# Fitting a nanobody to a tomato B3 domain

An arginine sits in a loop of the TF-B3 domain-containing protein from tomato (Solanum lycopersicum), offering a binder both a positive charge to pair with and a long side chain to lie against. The site around it takes in more basic residues, a pair of tryptophans on strands, and a helix that mixes hydrophobic and charged side chains.

The target sequence: GRRKAITCKVRNVHDKYGADIFRSGRATQPKNPYFVAKMRAKMRNQLYVPIDVVRDYKLELPPTMIIRDSVGREFETKVNKWSNGTTWLVGGWRNLCRWNLVEKDDRCICEFVRGKCGRVLYLQIQVLYEGSNSHRNNK

The starting nanobody: QVQLAESGGGLVQPGGSLRLSCSASGGTDGLIAMGWYRQAPGKQRELVASIFLETGGRTNYADSVKGRFTISRDNVEKRVYLEMNNLKPEDTAVYYCNALTEDDQYWGQGTQVTVSS

Residues are numbered sequentially along each chain, not by an antibody convention. Every structure here is a model, and every effect on binding comes from a computed interface score rather than an experiment. Each trial mutates the best design so far, called the parent, and is judged against it.

## CDR1 and CDR2 among the charged residues

Trial 1. The binder's G30, in CDR1, only grazes target Y17 and R40. What does G30W do by placing a large ring where there is no side chain?

Prediction: Computed binding stays about level, and the parent keeps its glycine. The tryptophan lies against target K38 and R40. Elsewhere, binder R58 picks up contact with target R55, while binder E102 loses its salt bridge to target K16. The gains and the loss may simply cancel.

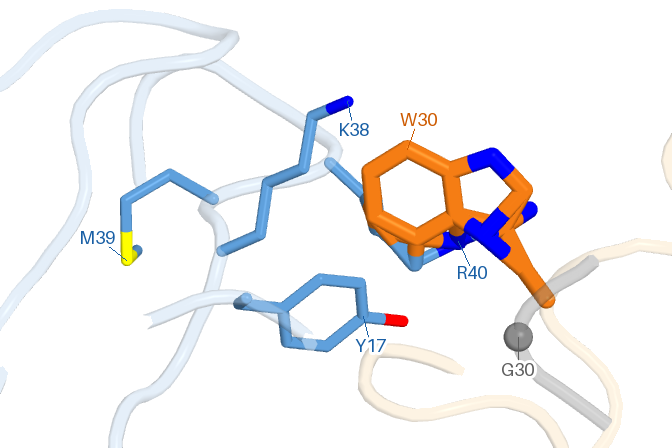
G30W beside target Y17, K38 and R40, with the old side chain in gray, the new one in orange and target residues in blue. These views use one predicted model apiece and draw its polar contacts as dashes; the discussion ignores those that don't recur across predictions.

Trial 2. In CDR2, binder E54 sits near target D52, one negative charge beside another. How does reversing the charge with E54R play out?

Prediction: The variant scores far below the parent and is dropped. It has no reliable modelled position on the target, so there are no new contacts to read. Arginine might pair with D52, but it is also longer than glutamate and may not fit here, especially with target K16 and R55 in the neighborhood.

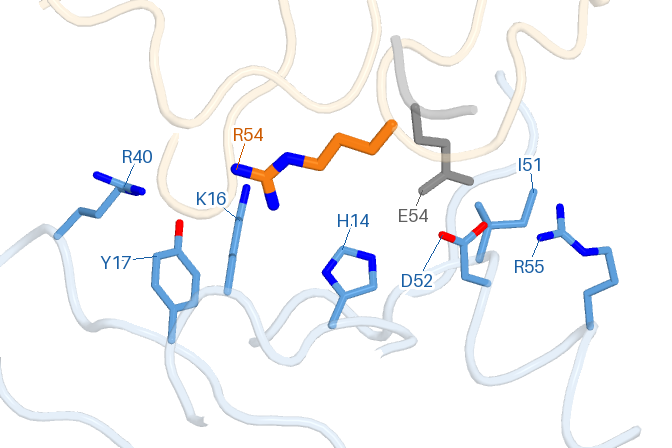
E54R, overlaid on the parent's pose, with target residues including K16, I51, D52 and R55.

## CDR3 between a strand and the basic loop

Trial 3. Binder Q105 rests against target W82. How does that tryptophan take to the hydrophobic neighbor supplied by Q105I?

Prediction: The mutation is predicted to impair binding severely, so Q105 stays. The complex cannot be modelled with confidence. One possibility is that this spot suits a flexible side chain with a polar tip, which the branched isoleucine cannot imitate.

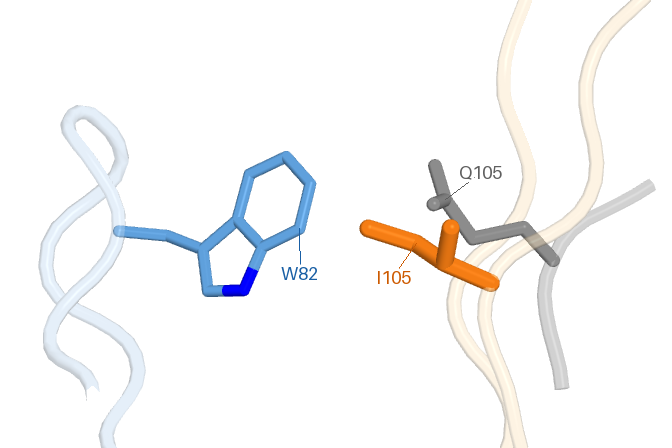
Q105I next to target W82.

Trial 4. Binder E102 forms salt bridges with target K16 and R40, and both touches and hydrogen-bonds to Y17. Its neighbor D103 lies against target R40 and R44, pairing with the charge of R44. What happens when E102V and D103H arrive together?

Prediction: Computed binding goes down sharply, and neither mutation is kept. No dependable pose emerges. Removing both acids opposite such a basic surface is a plausible cause, though the trial cannot divide the blame between them.

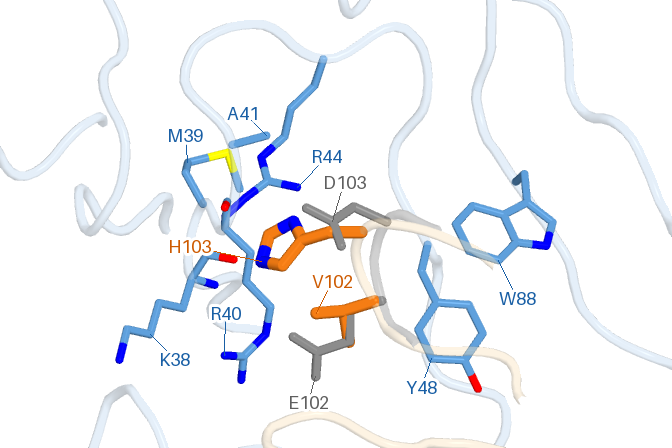
E102V and D103H, overlaid on the parent's pose, with target residues including R40, R44, Y48 and W88.

## Around target I51 and W82

Trial 5. The ring of binder F52 contacts target I51 and T86. What comes of exchanging it for a long, charged side chain in F52R?

Prediction: F52R scores far below the parent and is discarded, with its placement on the target uncertain. The likely problem is that it gives up a nonpolar contact and pushes a charge against the hydrophobic I51.

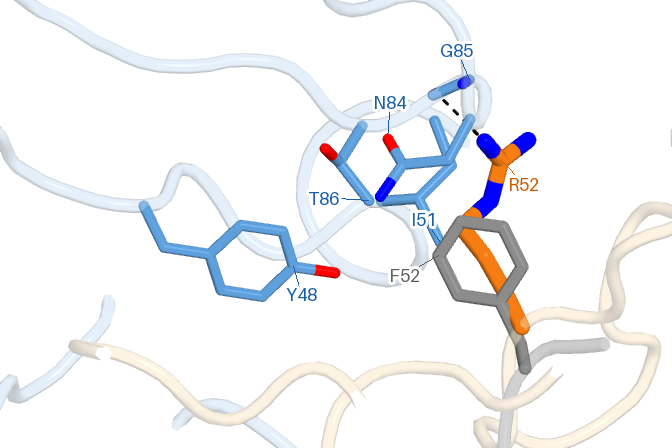
F52R among target Y48, I51, G85 and T86.

Trial 6. Binder Q105 still leans on target W82. How does Q105Y fare, offering ring against ring?

Prediction: Computed binding goes down, and the glutamine again remains. The modelled arrangement is too uncertain to show whether the rings meet. With both isoleucine and tyrosine falling short, extra hydrophobic surface does not appear to be what this position needs.

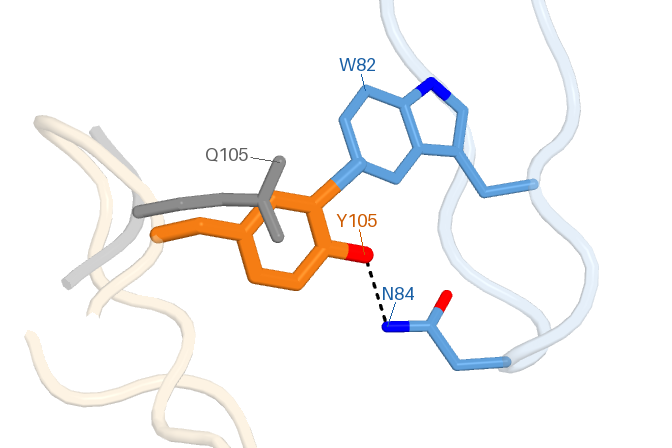
Q105Y with target W82 and N84.

Trial 7. Binder R58, in CDR2, touches I51 on the target helix. What is the effect of R58Y?

Prediction: This mutation is predicted to improve binding greatly, and the variant becomes the parent. The tyrosine lies along target I51, D52 and R55 and hydrogen-bonds to D56. Nearby, binder S50 gains a hydrogen bond to the backbone of target N84, and binder E54 now touches and hydrogen-bonds to target Y48. Binder E102 loses its salt bridge to target K16.

Tyrosine probably suits this mixed helix because its ring covers nonpolar surface while its hydroxyl reaches an acid. Removing a positive charge near R55 may also help.

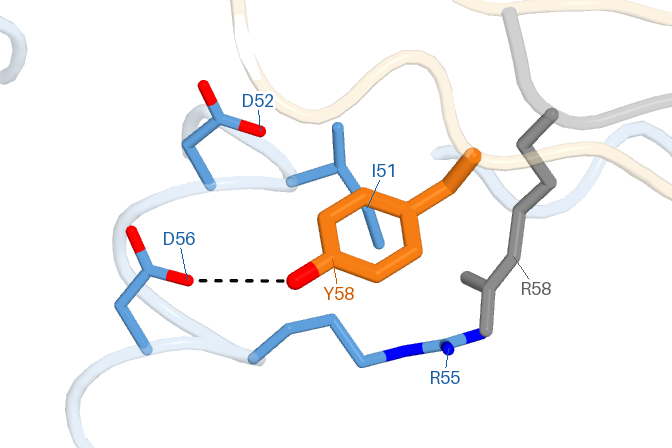
R58Y against target I51, D52, R55 and D56.

## The target loop from R40 to M43

Trial 8. In the parent carrying Y58, binder E102 has a salt bridge to target R40, and binder D103 rests against the same arginine. Where do E102V and D103E together take the design?

Prediction: The pair scores above the parent, and both mutations carry forward. V102 settles against target R40 and M43. E103 takes over the salt bridge to R40, lies against R40 and K42, and hydrogen-bonds to the backbone of A41 and K42. Binder D29 also gains a salt bridge to target K16.

Glutamate is a carbon longer than aspartate, and that reach may let it engage the loop while valine handles the nonpolar part. Neither mutation is tested alone, so the credit belongs to the pair. Trial 4 also includes E102V, but on an earlier parent and with no acid left at position 103.

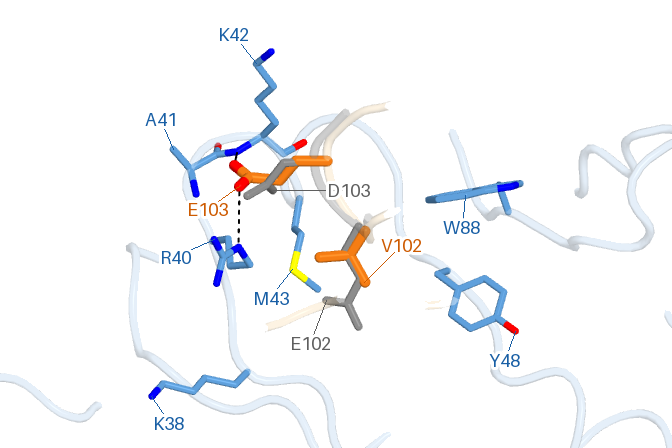
E102V and D103E with target residues including R40, A41, K42 and M43.

## CDR2 beside target Y48 and the helix

Trial 9. Binder E54 now contacts target Y48 and P50 and hydrogen-bonds to Y48 and the backbone of I51 and D52, while staying close to the negative charge of D52. What does the small, neutral side chain of E54S change?

Prediction: The score hardly moves, and E54 is retained. Serine hydrogen-bonds to target D52, and binder V102 gains contact with target Y48. Relief from charge repulsion may roughly pay for the glutamate contacts that disappear.

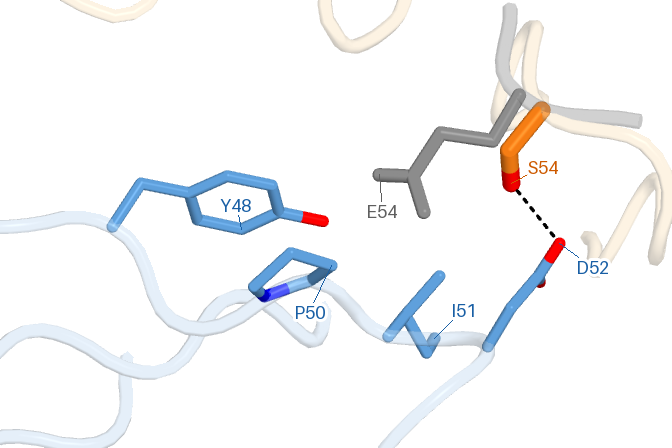
E54S near target Y48, P50, I51 and D52.

Trial 10. Binder F52 nestles among target Y48, I51, G85 and T86, whereas binder G57 makes no consistent contact with the target. How do F52Y and G57S do in combination?

Prediction: Together they are predicted to impair binding, and the parent stands. The tyrosine still touches I51 and T86 and adds hydrogen bonds to the backbone of target N84 and T86, while S57 finds no regular partner. Binder E54 loses its hold on target P50 and on the backbone of I51 and D52.

Accommodating the new hydroxyl may shift CDR2 away from the helix. Replacing a flexible glycine could also reshape that loop, and this trial cannot separate the two.

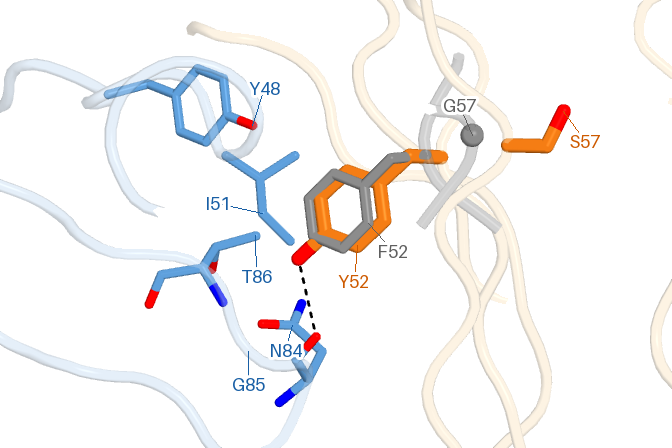
F52Y and G57S with target Y48, I51, N84, G85 and T86.

## The tryptophans on the strands

Trial 11. Binder L100, in CDR3, sits on target T86 and W88. What follows from shortening it with L100V?

Prediction: Computed binding goes up, and V100 joins the parent. Valine keeps the contact with W88 and meets target W82 in place of T86, although binder D29 loses its salt bridge to target K16. The more compact side chain probably lets CDR3 sit more comfortably against the tryptophans, a reminder that hydrophobic fit depends on shape as well as size.

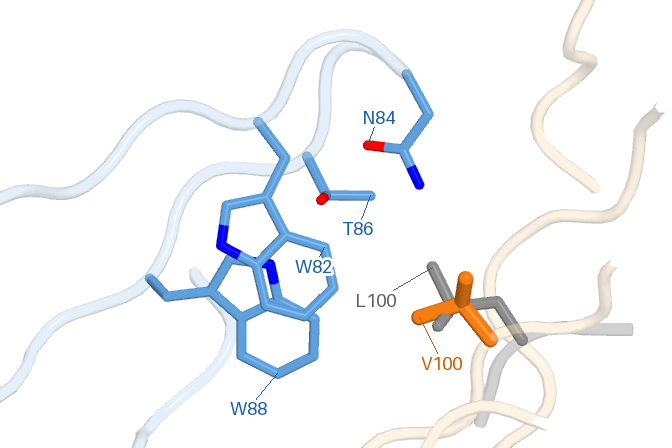
L100V among target W82, N84, T86 and W88.

## The polar contacts across the binder's loops

Trial 12. Binder E54 hydrogen-bonds to target Y48 and the backbone of I51. Binder E103 holds target R40 by a salt bridge and the backbone of A41 and K42 by hydrogen bonds. What if both become aromatic, through E54Y and E103W?

Prediction: The variant scores below the parent and is set aside. Y54 has no lasting contact with the target. W103 lies against R40 and hydrogen-bonds to the backbone of target K38, but cannot form a salt bridge. Binder D29 switches from target R40 to K16, and binder F52 and V102 lose touch with target Y48 and M43, respectively.

The rings seem to trade well-placed polar contacts for bulk that unsettles their neighbors, though either mutation could be the main cause.

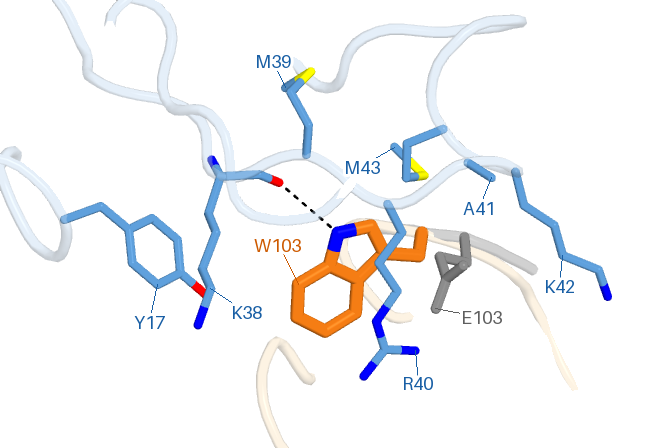
E103W with target residues including K38, R40, A41, K42 and M43.

Trial 13. Binder D29 and E103 each touch target R40 and form a salt bridge with it, and E103 also grips the loop's backbone. How does the interface respond to D29H plus E103R?

Prediction: Computed binding goes down steeply, so both acids stay. Histidine and arginine still touch R40, but the salt bridges and the backbone hydrogen bonds are gone. Losing these while adding a positive charge beside a basic loop probably explains the drop, with each mutation's share unknown.

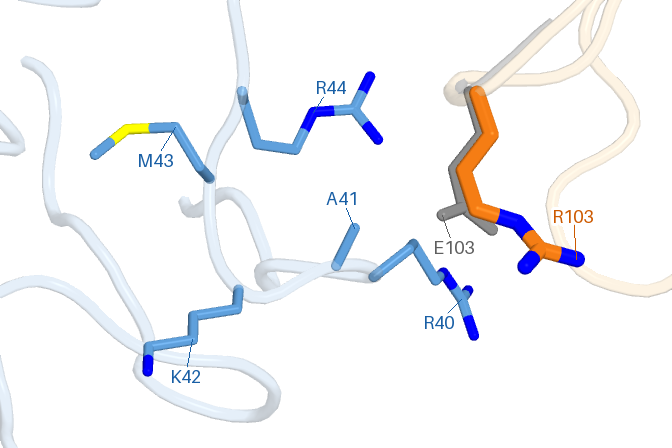
E103R beside the target loop from R40 to R44.

Trial 14. Binder T55, in CDR2, makes a backbone hydrogen bond to target D52. What difference does the larger side chain of T55Y make?

Prediction: It scores about even with the parent, which keeps T55. The tyrosine rests on target I51 and D52, while binder E54 loses its packing against target Y48. One contact appears to be exchanged for another of similar worth.

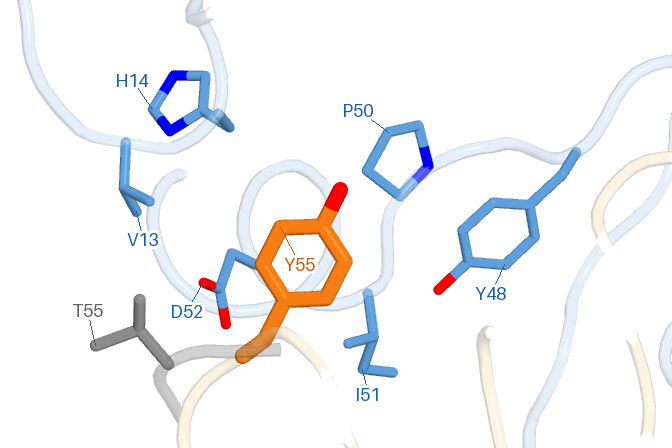
T55Y with target residues including Y48, P50, I51 and D52.

Trial 15. Binder D104 forms a salt bridge with target K42. What happens when D104N keeps the shape but removes the charge?

Prediction: Computed binding is essentially unchanged, and D104 remains. Asparagine hydrogen-bonds to K42, and binder D29 loses its salt bridge to target R40. A neutral polar partner for this lysine seems to be enough at position 104.

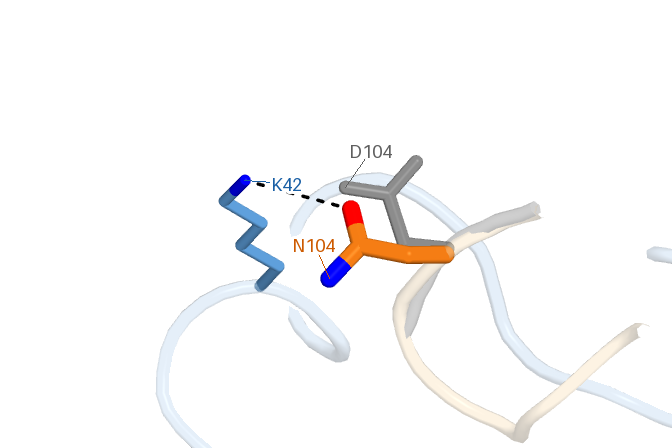
D104N next to target K42.

## The interface as a whole

The best design carries R58Y, L100V, E102V and D103E. It scores far above the starting nanobody, and its interface is modelled with confidence.

Its sequence: QVQLAESGGGLVQPGGSLRLSCSASGGTDGLIAMGWYRQAPGKQRELVASIFLETGGYTNYADSVKGRFTISRDNVEKRVYLEMNNLKPEDTAVYYCNAVTVEDQYWGQGTQVTVSS

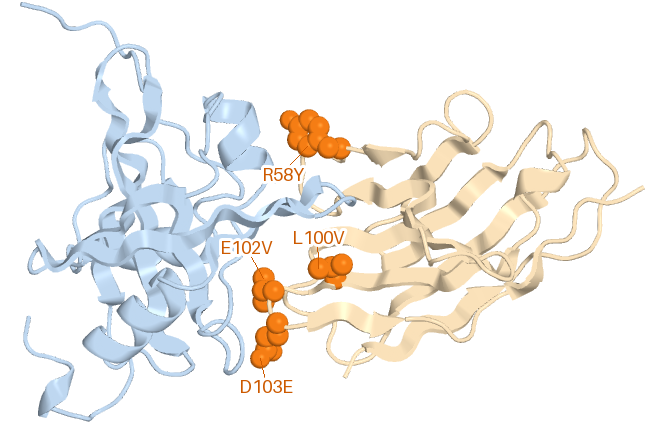
The final complex, with the target in pale blue, the binder in pale orange and the side chains that differ from the start as orange spheres.

On the helix side, the predictions favor aromatic residues in CDR2. Tyrosine at binder position 58, against target I51 and R55, brings the clearest gain from a single mutation. Phenylalanine at 52 spans target Y48, I51 and T86, with binder S50 and N60 holding the backbone of target N84 nearby. Against the target's tryptophans, the favored choices are a compact valine at binder position 100 and the original glutamine at 105. Binder I32 also touches target W88, but is never varied.

At the basic loop, the predictions favor glutamate at binder position 103, reaching target R40 and the loop's backbone, together with valine at 102 against target M43. Binder D29 gives R40 a further acidic partner. Other binder positions look more forgiving: tryptophan at 30, serine at 54, tyrosine at 55 and asparagine at 104 each leave computed binding about where it is.

The predictions disfavor arginine at binder position 52 or 54, isoleucine or tyrosine at 105, and F52Y combined with G57S. Every combination that removes the acid at 103 also scores below its parent, so the predictions favor keeping a negative charge there, facing the target's R40.